# Nanobody mutants against NADPH-dependent ferric siderophore reductase

The target is NADPH-dependent ferric siderophore reductase from Gammaproteobacteria.

Target sequence: MIRLFRSRELPGETQAPVIEQVRHELRMRRLRVKDRQQLTPNMIRIVLEGDDLKGFTSQSPDDHVKVFLPQVSGEPAKRDYTPRRFDAQNNELTLDFAVHDAGPATAWAMLAQPGDWIDIGGPRASQKISGDIRHWLLIGDETALPAIARRIEELGNDDQVTALVSIAEDGDQQTFSSRAVLDSHWLTRESSARTDAIIEHLNSLALPPQTFCWIAGESSMVRSVRQYLLNERGISKPWIKASGYWKEGHADSAEHNL

Starting nanobody, numbered sequentially along the chain: EVQLVESGGGVVQPGGSLRLSCAASGFNLGEVIMYWYRQAAGIERELIASISPEGHKIYVDSVKGRFTISRDNSENTMYLQMNSLRAEDTGLYYCARILPDGDSHDRFYFYWGQGTLVTVSS

Here is the predicted structure of the unmutated complex.
Amino acid sequence: MIRLFRSRELPGETQAPVIEQVRHELRMRRLRVKDRQQLTPNMIRIVLEGDDLKGFTSQSPDDHVKVFLPQVSGEPAKRDYTPRRFDAQNNELTLDFAVHDAGPATAWAMLAQPGDWIDIGGPRASQKISGDIRHWLLIGDETALPAIARRIEELGNDDQVTALVSIAEDGDQQTFSSRAVLDSHWLTRESSARTDAIIEHLNSLALPPQTFCWIAGESSMVRSVRQYLLNERGISKPWIKASGYWKEGHADSAEHNL
Amino acid sequence: EVQLVESGGGVVQPGGSLRLSCAASGFNLGEVIMYWYRQAAGIERELIASISPEGHKIYVDSVKGRFTISRDNSENTMYLQMNSLRAEDTGLYYCARILPDGDSHDRFYFYWGQGTLVTVSS
């Protein structure tokens, strides 16, 4: 039985976002610090190098590598970081460290020098987002900023993106490299919770059809912003990806950068 | 099946020497980062030395110049040569590697041998 309608495309049909997981070979790598740079008062960039990066791959801006941080005693602390940039020609991997606590990753990044060694693992997988996305809404704090910046850099001329970033001080603002039409909003935290400022700002933003909402950072903020978008702005679940990277009020820094 | 079996521990006088071995099975030891740790009574394990697949060796300051990590890939065995031993080197010595926590998880954990005891007594 032949179906004559399969050859005709329906005008106006919108494909909802699909997230496809692509798995990678999981490897532990020992890398050397090539360069350390203070990007902003609360962001440290570390460029790692080494031949062990041969075969490294990261296909999505919000991929994670596990950073293994030696301690005076016990097993190394393990923290997730965004592969901010990978240069396959030079075997260089860039990680950006948000200074938001007194944990072992922050301490390491503050003291790191060229020639220091660090062990990393992964990424195990990439989550690739596709669909009829016309506008990207990227929401986060400093811990999400590396992934936000990478997403913006990877978008093309036909894309539109709104970034809404909660930061500790005005000096933490970054300039994004974008081919897309970019609208950046920086919310400096004064003395109140970042959640209220983000939601208040979102109330004033138009969210056009086919907006994909990506949210990451402190877990309670992520949950509240996600719930606001679902319940108050009518965004449906396939159009939201939300990830808790750390949890405030937690004395143990082991779960920061989730 | 991954296994790590340490041997070569014993009782030795201060200033003496011991050579520890870590026999590996279920993987190629030369393709991964391998670690030596030690544990003195009442404290957590501490890193002593590690070696990468490319042969990069790292030592903590307290053992530099006295301890040498090495491996023999044909025997799938790692070694720790310990010279000029001191009382503070007494402890249980473990070899280790890092493994992924299951096929479907993004977690890592240390896999340890059972350890070999080194006692440095005056």
């Amino acid at each position: 039985m032949i179906r004559l309608f399969r050859s005709r495309e329906l005008p106006g049909e919108t494909q909802a976002p699909v997230i496809e997981q692509v798995r990678h070979e999981l490897r532990m790598r020992r890398l050397r610090v090539k360069d350390r740079q203070q990007l902003t008062p609360n962001m440290i960039r570390i460029v790692l190098e080494g031949d062990d990066l041969k075969g490294f791959t990261s296909q999505s801006p919000d991929d994670h590598v596990k950073v293994f941080l030696p301690q005076v005693s016990g097993e190394p602390a393990k923290r997730d970081y965004t592969p901010r940039r990978f240069d396959a020609q030079n075997n260089e991997l860039t990680l950006d460290f948000a200074v938001h606590d007194a944990g072992p990753a922050t301490a390491w990044a503050m003291l790191a020098q060229p020639g220091d060694w660090i062990d990393i693992g992964g990424p195990r997988a990439s989550q690739k987002i596709s669909g009829d996305i016309r506008h990207w809404l990227l929401i986060g704090d400093e811990t999400a900023l590396p992934a936000i910046a990478r997403r913006i850099e990877e978008l093309g001329n036909d894309d539109q993106v709104t970034a809404l970033v909660s930061i500790a001080e005005d000096g933490d603002q970054q300039t994004f490299s974008s081919r897309a039409v970019l609208d950046s909003h920086w919310l400096t935290r004064e003395s109140s919770a970042r959640t209220d400022a983000i939601i208040e700002h979102l109330n004033s933003l138009a969210l056009p059809p086919q907006t994909f909402c990506w949210i990451a950072g402190e877990s309670s903020m992520v949950r509240s912003v996600r719930q606001y978008l679902l319940n108050e702005r009518g965004i449906s679940k396939p159009w939201i990806k939300a990830s808790g990277y750390w949890k405030e009020g937690h004395a143990d820094s082991a779960e920061h950068n989730l | 099946e991954v296994q790590l079996v340490e041997s070569g521990g014993g009782v030795v006088q201060p200033g003496g020497s011991l050579r520890l071995s870590c026999a590996a099975s279920g993987f190629n030891l030369g393709e991964v980062i391998m670690y030596w740790y030690r544990q003195a009574a009442g404290i957590e394990r501490e890193l002593i030395a590690s070696i990468s697949p490319e042969g990069h060796k790292i030592y903590v300051d307290s053992v530099k110049g006295r301890f040498t990590i090495s491996r023999d890939n044909s025997e799938n065995t790692m070694y720790l040569q310990m010279n000029s031993l001191r009382a503070e080197d007494t402890g249980l010595y473990y070899c280790a590697r890092i493994l992924p926590d299951g096929d479907s998880h993004d977690r890592f954990y240390f896999y340890w041998g059972q350890g070999t005891l080194v006692t440095v007594s005056s």

Every structure and outcome here comes from computation, and none from a laboratory measurement.

## Mutant 1

Binder F110, in CDR3, rests against target E75 and P76. Judge the F110I mutant: does predicted binding drop?

Prediction: Yes, it drops. The mutant cannot be placed reliably on the target. The flat ring probably covers this loop better than a branched side chain does, and F110 stays.

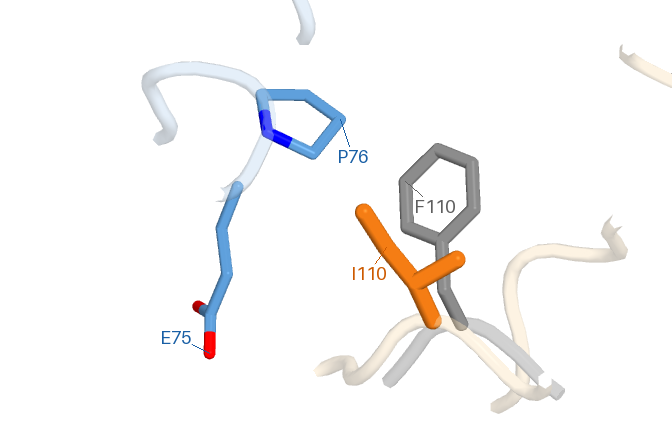
F110I beside target E75 and P76, with the old side chain gray, the new one orange and target residues blue. Each close-up shows one of several predicted models, with close polar atoms joined by dashes; a bond that most other predictions lack is treated as absent in the text.

## Mutant 2

Binder S104, in CDR3, has no consistent target contact. Does S104I weaken predicted binding?

Prediction: Yes, it does. No dependable complex emerges, and the contacts do not explain why. The working design keeps S104.

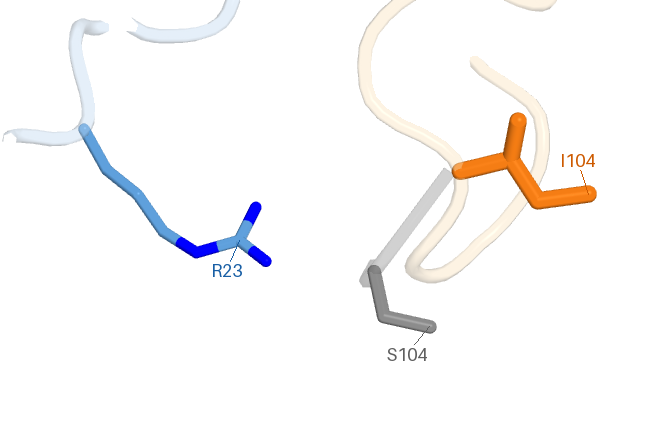
S104I overlaid on the working design's pose, near target R23.

## Mutant 3

Binder I58, in CDR2, lies against target R30 and W117. What is I58V likely to do to binding?

Prediction: Likely diminish it. The nanobody's placement becomes uncertain. Valine is one carbon smaller and may not reach this patch as well, so I58 stays.

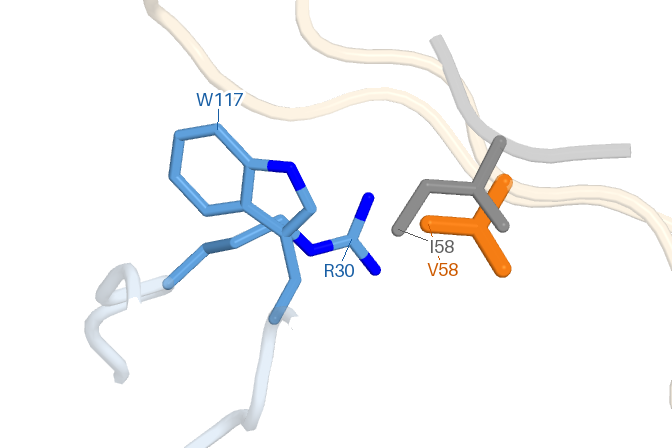
I58V with target R30 and W117.

## Mutant 4

Binder H105, in CDR3, only grazes target R124. Briefly: H105Y and predicted binding?

Prediction: No clear effect. Tyrosine meets target Q21 and R23 and hydrogen-bonds to R23, but these contacts apparently bring little net benefit. The change is not kept.

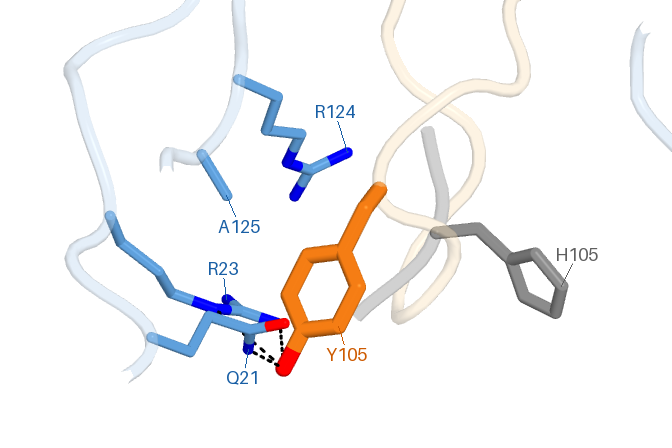
H105Y with target Q21, R23, R124 and A125.

## Mutant 5

Binder S52, in CDR2, touches target R30. How would predicted binding shift if the nanobody took on S52E?

Prediction: It would likely weaken. The mutant has no convincing docked position. Glutamate might pair with arginine, but here it may be too large, or repelled where binder E54 already approaches target D52. Serine stays.

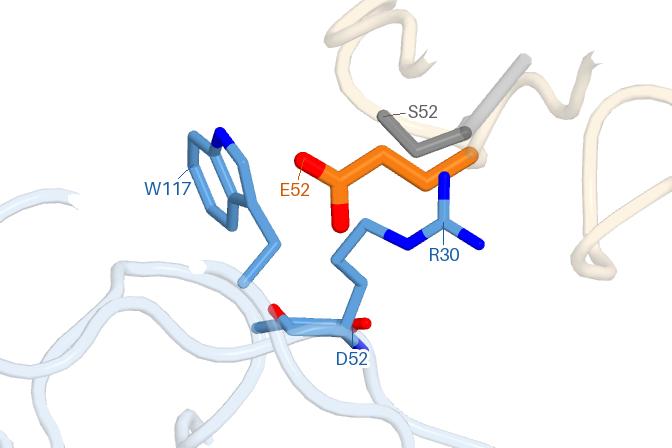
S52E with target R30, D52 and W117.

## Mutant 6

Binder H56, in CDR2, leans on target W117. Judge the H56I mutant: does predicted binding drop?

Prediction: No, it climbs. Isoleucine still touches target W117 and also meets R30, with a backbone hydrogen bond to it. A nonpolar side chain plausibly suits the indole ring and the arginine's hydrocarbon stem. H56I joins the working design.

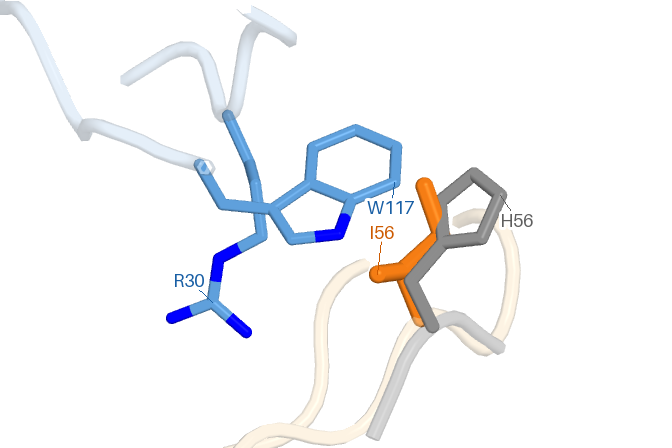
H56I with target R30 and W117.

## Mutant 7

Binder D106, in CDR3, touches target R124 and makes a backbone hydrogen bond to target K66. Does D106R weaken predicted binding?

Prediction: Yes, severely. No trustworthy bound arrangement remains. A long, positive side chain is probably repelled by these basic neighbours, and D106 is retained.

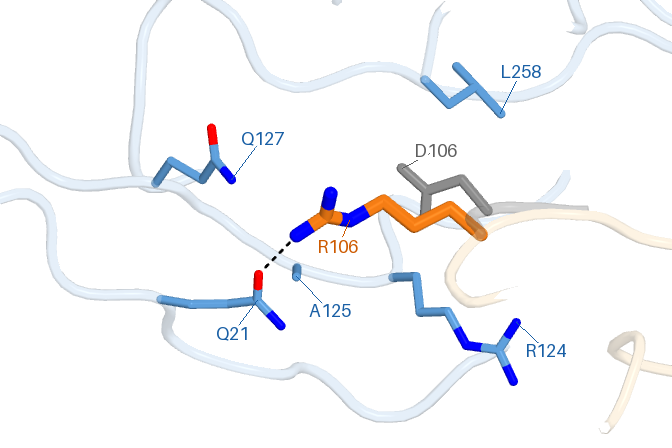
D106R with target Q21, R124, A125 and Q127.

## Mutant 8

In the working design, binder H105 now has no steady partner on the target. What is H105D likely to do to binding?

Prediction: Likely enhance it. Aspartate only brushes target R124, so direct contacts do not explain the gain. Longer-range attraction to this basic region may contribute. H105D is carried forward.

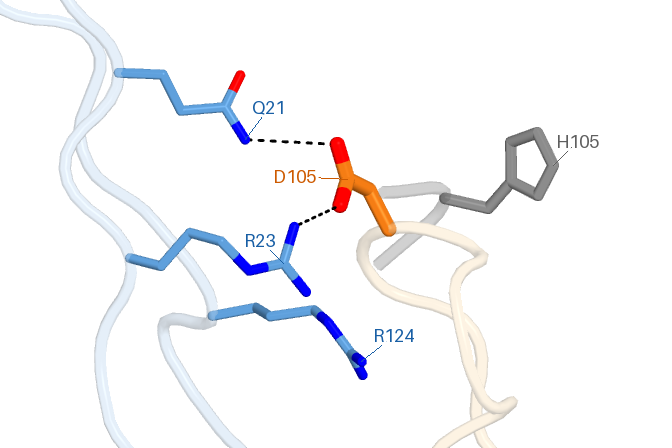
H105D with target Q21, R23 and R124.

## Mutant 9

Binder R107, in CDR3, makes only glancing contact with target R124. Briefly: R107W and predicted binding?

Prediction: Improves it greatly. Tryptophan settles against target L26, H64, V65, K66, G122, P123 and R124, probably filling a hollow while removing an unwelcome positive charge.

Elsewhere, binder E44 gains a hydrogen bond to target S73, binder D105 gains a backbone hydrogen bond to target K66, and binder D106 reaches target K78. Binder Y35 loses its hydrogen bond to target D119, while binder E54 and F108 stop packing against target D52 and K66, respectively. R107W enters the working design.

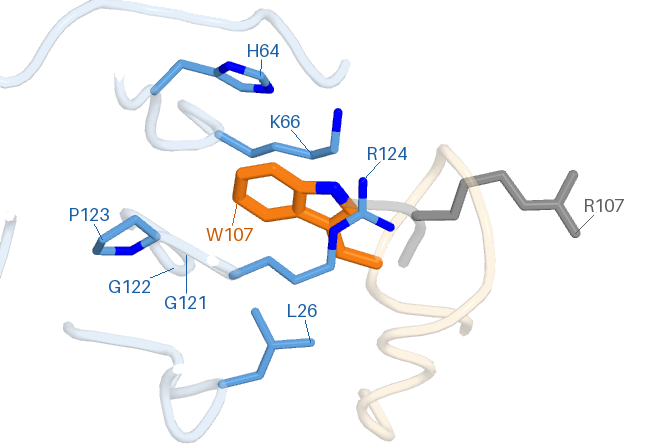
R107W with target L26, H64, K66 and G121 through R124.

## Mutant 10

Binder S50, in CDR2, hydrogen-bonds to target R30. How would predicted binding shift with S50D?

Prediction: It would likely weaken. Aspartate forms a salt bridge with target R30, so the contacts alone do not account for the loss. Stripping water from the carboxylate may cost more than the pairing returns. S50 stays.

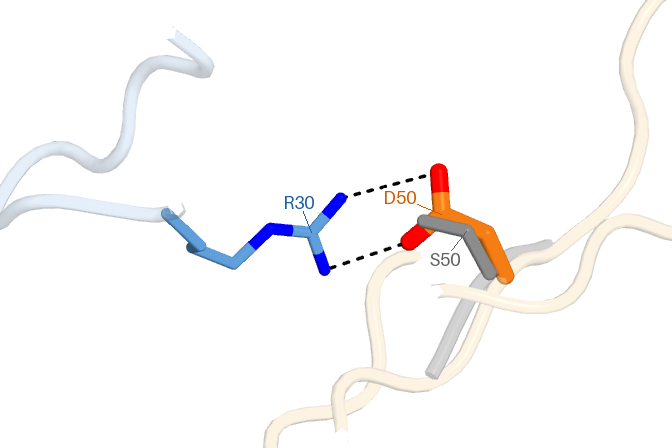
S50D with target R30.

## Mutant 11

Binder W107 spans target L26, H64 through K66 and G122 through R124. Judge the W107T mutant: does predicted binding drop?

Prediction: Yes, it drops sharply. Threonine reaches only target R124, and binder D105 and D106 lose their respective contacts with target K66 and K78. Some earlier contacts return, including binder Y35 with target D119. Threonine is also uncharged, which suggests that tryptophan's bulk matters beyond removing a charge. W107 stays.

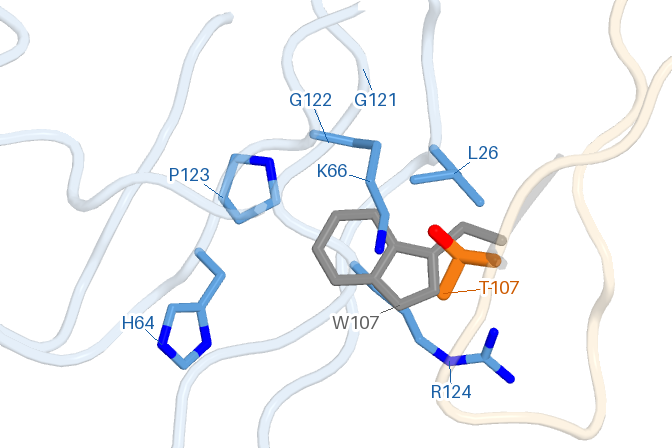
W107T with target L26, H64, K66 and G121 through R124.

## Mutant 12

Binder W107 again starts from its broad contact with target L26 and the stretches around V65 and P123. Does W107Y weaken predicted binding?

Prediction: Yes, though less than W107T. Tyrosine keeps target L26, K66 and R124 but misses H64, V65, G122 and P123. Binder D103 also loses a salt bridge with target R23. The smaller ring seems to fill the site only partly, so tryptophan remains.

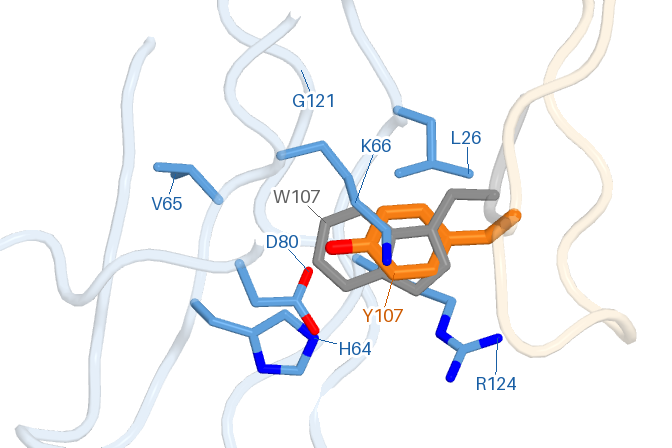
W107Y with target L26, H64, V65, K66 and R124.

## Mutant 13

Binder G102, in CDR3, makes a backbone hydrogen bond to target R124. What is G102A likely to do to binding?

Prediction: Likely nothing. Alanine preserves the bond and adds packing against target R124. There appears to be room for a methyl group but little reward, and G102 stays.

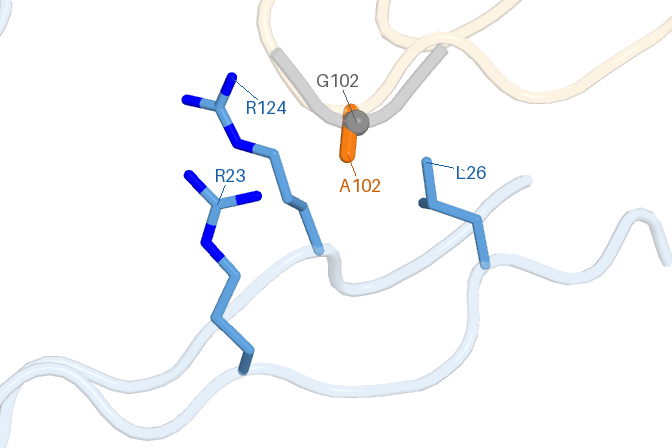
G102A with target R23, L26 and R124.

## Mutant 14

Binder F108, in CDR3, nestles among target L26, R27, M28, F68 and G121, with a backbone hydrogen bond to target K78. Briefly: F108M and predicted binding?

Prediction: Impairs it. Methionine loses target L26 and R27 while keeping the rest. Binder D105, D106 and W107 also each give up contact, although binder Y35 regains its bond to target D119. The rigid ring may both cover the patch and brace the loop. F108 is kept.

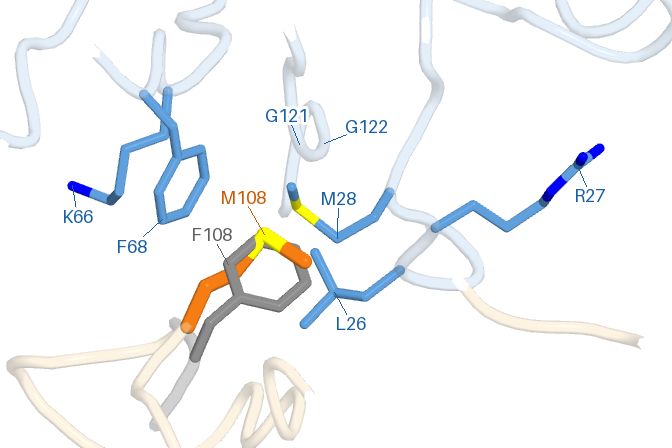
F108M with target L26, R27, M28, F68 and G121.

## Mutant 15

Binder G102 still holds target R124 through its backbone. How would predicted binding shift if the nanobody took on G102Q?

Prediction: It would probably not shift. Glutamine keeps that bond, touches target L26 and hydrogen-bonds to the backbone of target H24. As with alanine, the shared backbone bond may matter more than the side chain. Glycine remains.

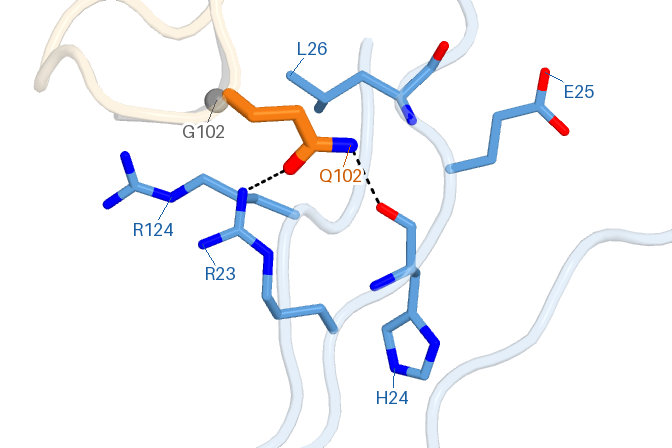
G102Q with target R23 through L26 and R124.

## Mutant 16

Binder D106 now lies against target K78 and forms a salt bridge with it. Judge the D106Q mutant: does predicted binding drop?

Prediction: No, it holds steady. Glutamine stays against target K78 and hydrogen-bonds to it through both backbone and side chain, apparently making up for the lost charge pair. The working design keeps D106.

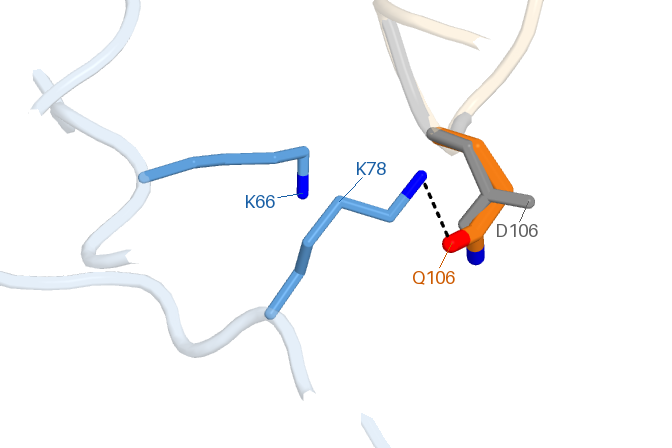
D106Q with target K66 and K78.

## What the predictions favor

The best design carries H56I+H105D+R107W. It is predicted to bind far better than the start, with a confidently modelled interface.

Final sequence: EVQLVESGGGVVQPGGSLRLSCAASGFNLGEVIMYWYRQAAGIERELIASISPEGIKIYVDSVKGRFTISRDNSENTMYLQMNSLRAEDTGLYYCARILPDGDSDDWFYFYWGQGTLVTVSS

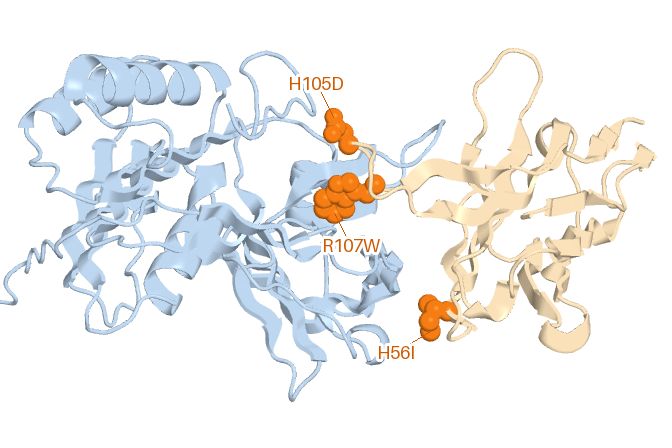
The final complex, with the target pale blue, the binder pale orange and side chains that differ from the start as orange spheres.

The predictions favor large aromatic side chains in the binder's CDR3. Tryptophan at 107 brings the largest gain, lying between target L26, H64 through K66 and G122 through R124. Phenylalanine is preferred at 108, against target L26, M28 and F68, and at 110, against target E75 and P76. Every smaller or nonaromatic replacement tried for these rings fares worse.

Around target R30 and W117, the favored binder residues are isoleucine at 56 and 58 and serine at 50 and 52. Acidic replacements for those serines are disfavored despite the nearby arginine, as is valine at 58.

Near the target's basic K66, K78 and R124, the predictions favor aspartate at binder position 105 and either aspartate or glutamine at 106. Binder position 102 accepts glycine, alanine or glutamine, all of which keep its backbone hydrogen bond. The side chains to avoid in this part of the binder are isoleucine at 104 and, above all, arginine at 106 or 107.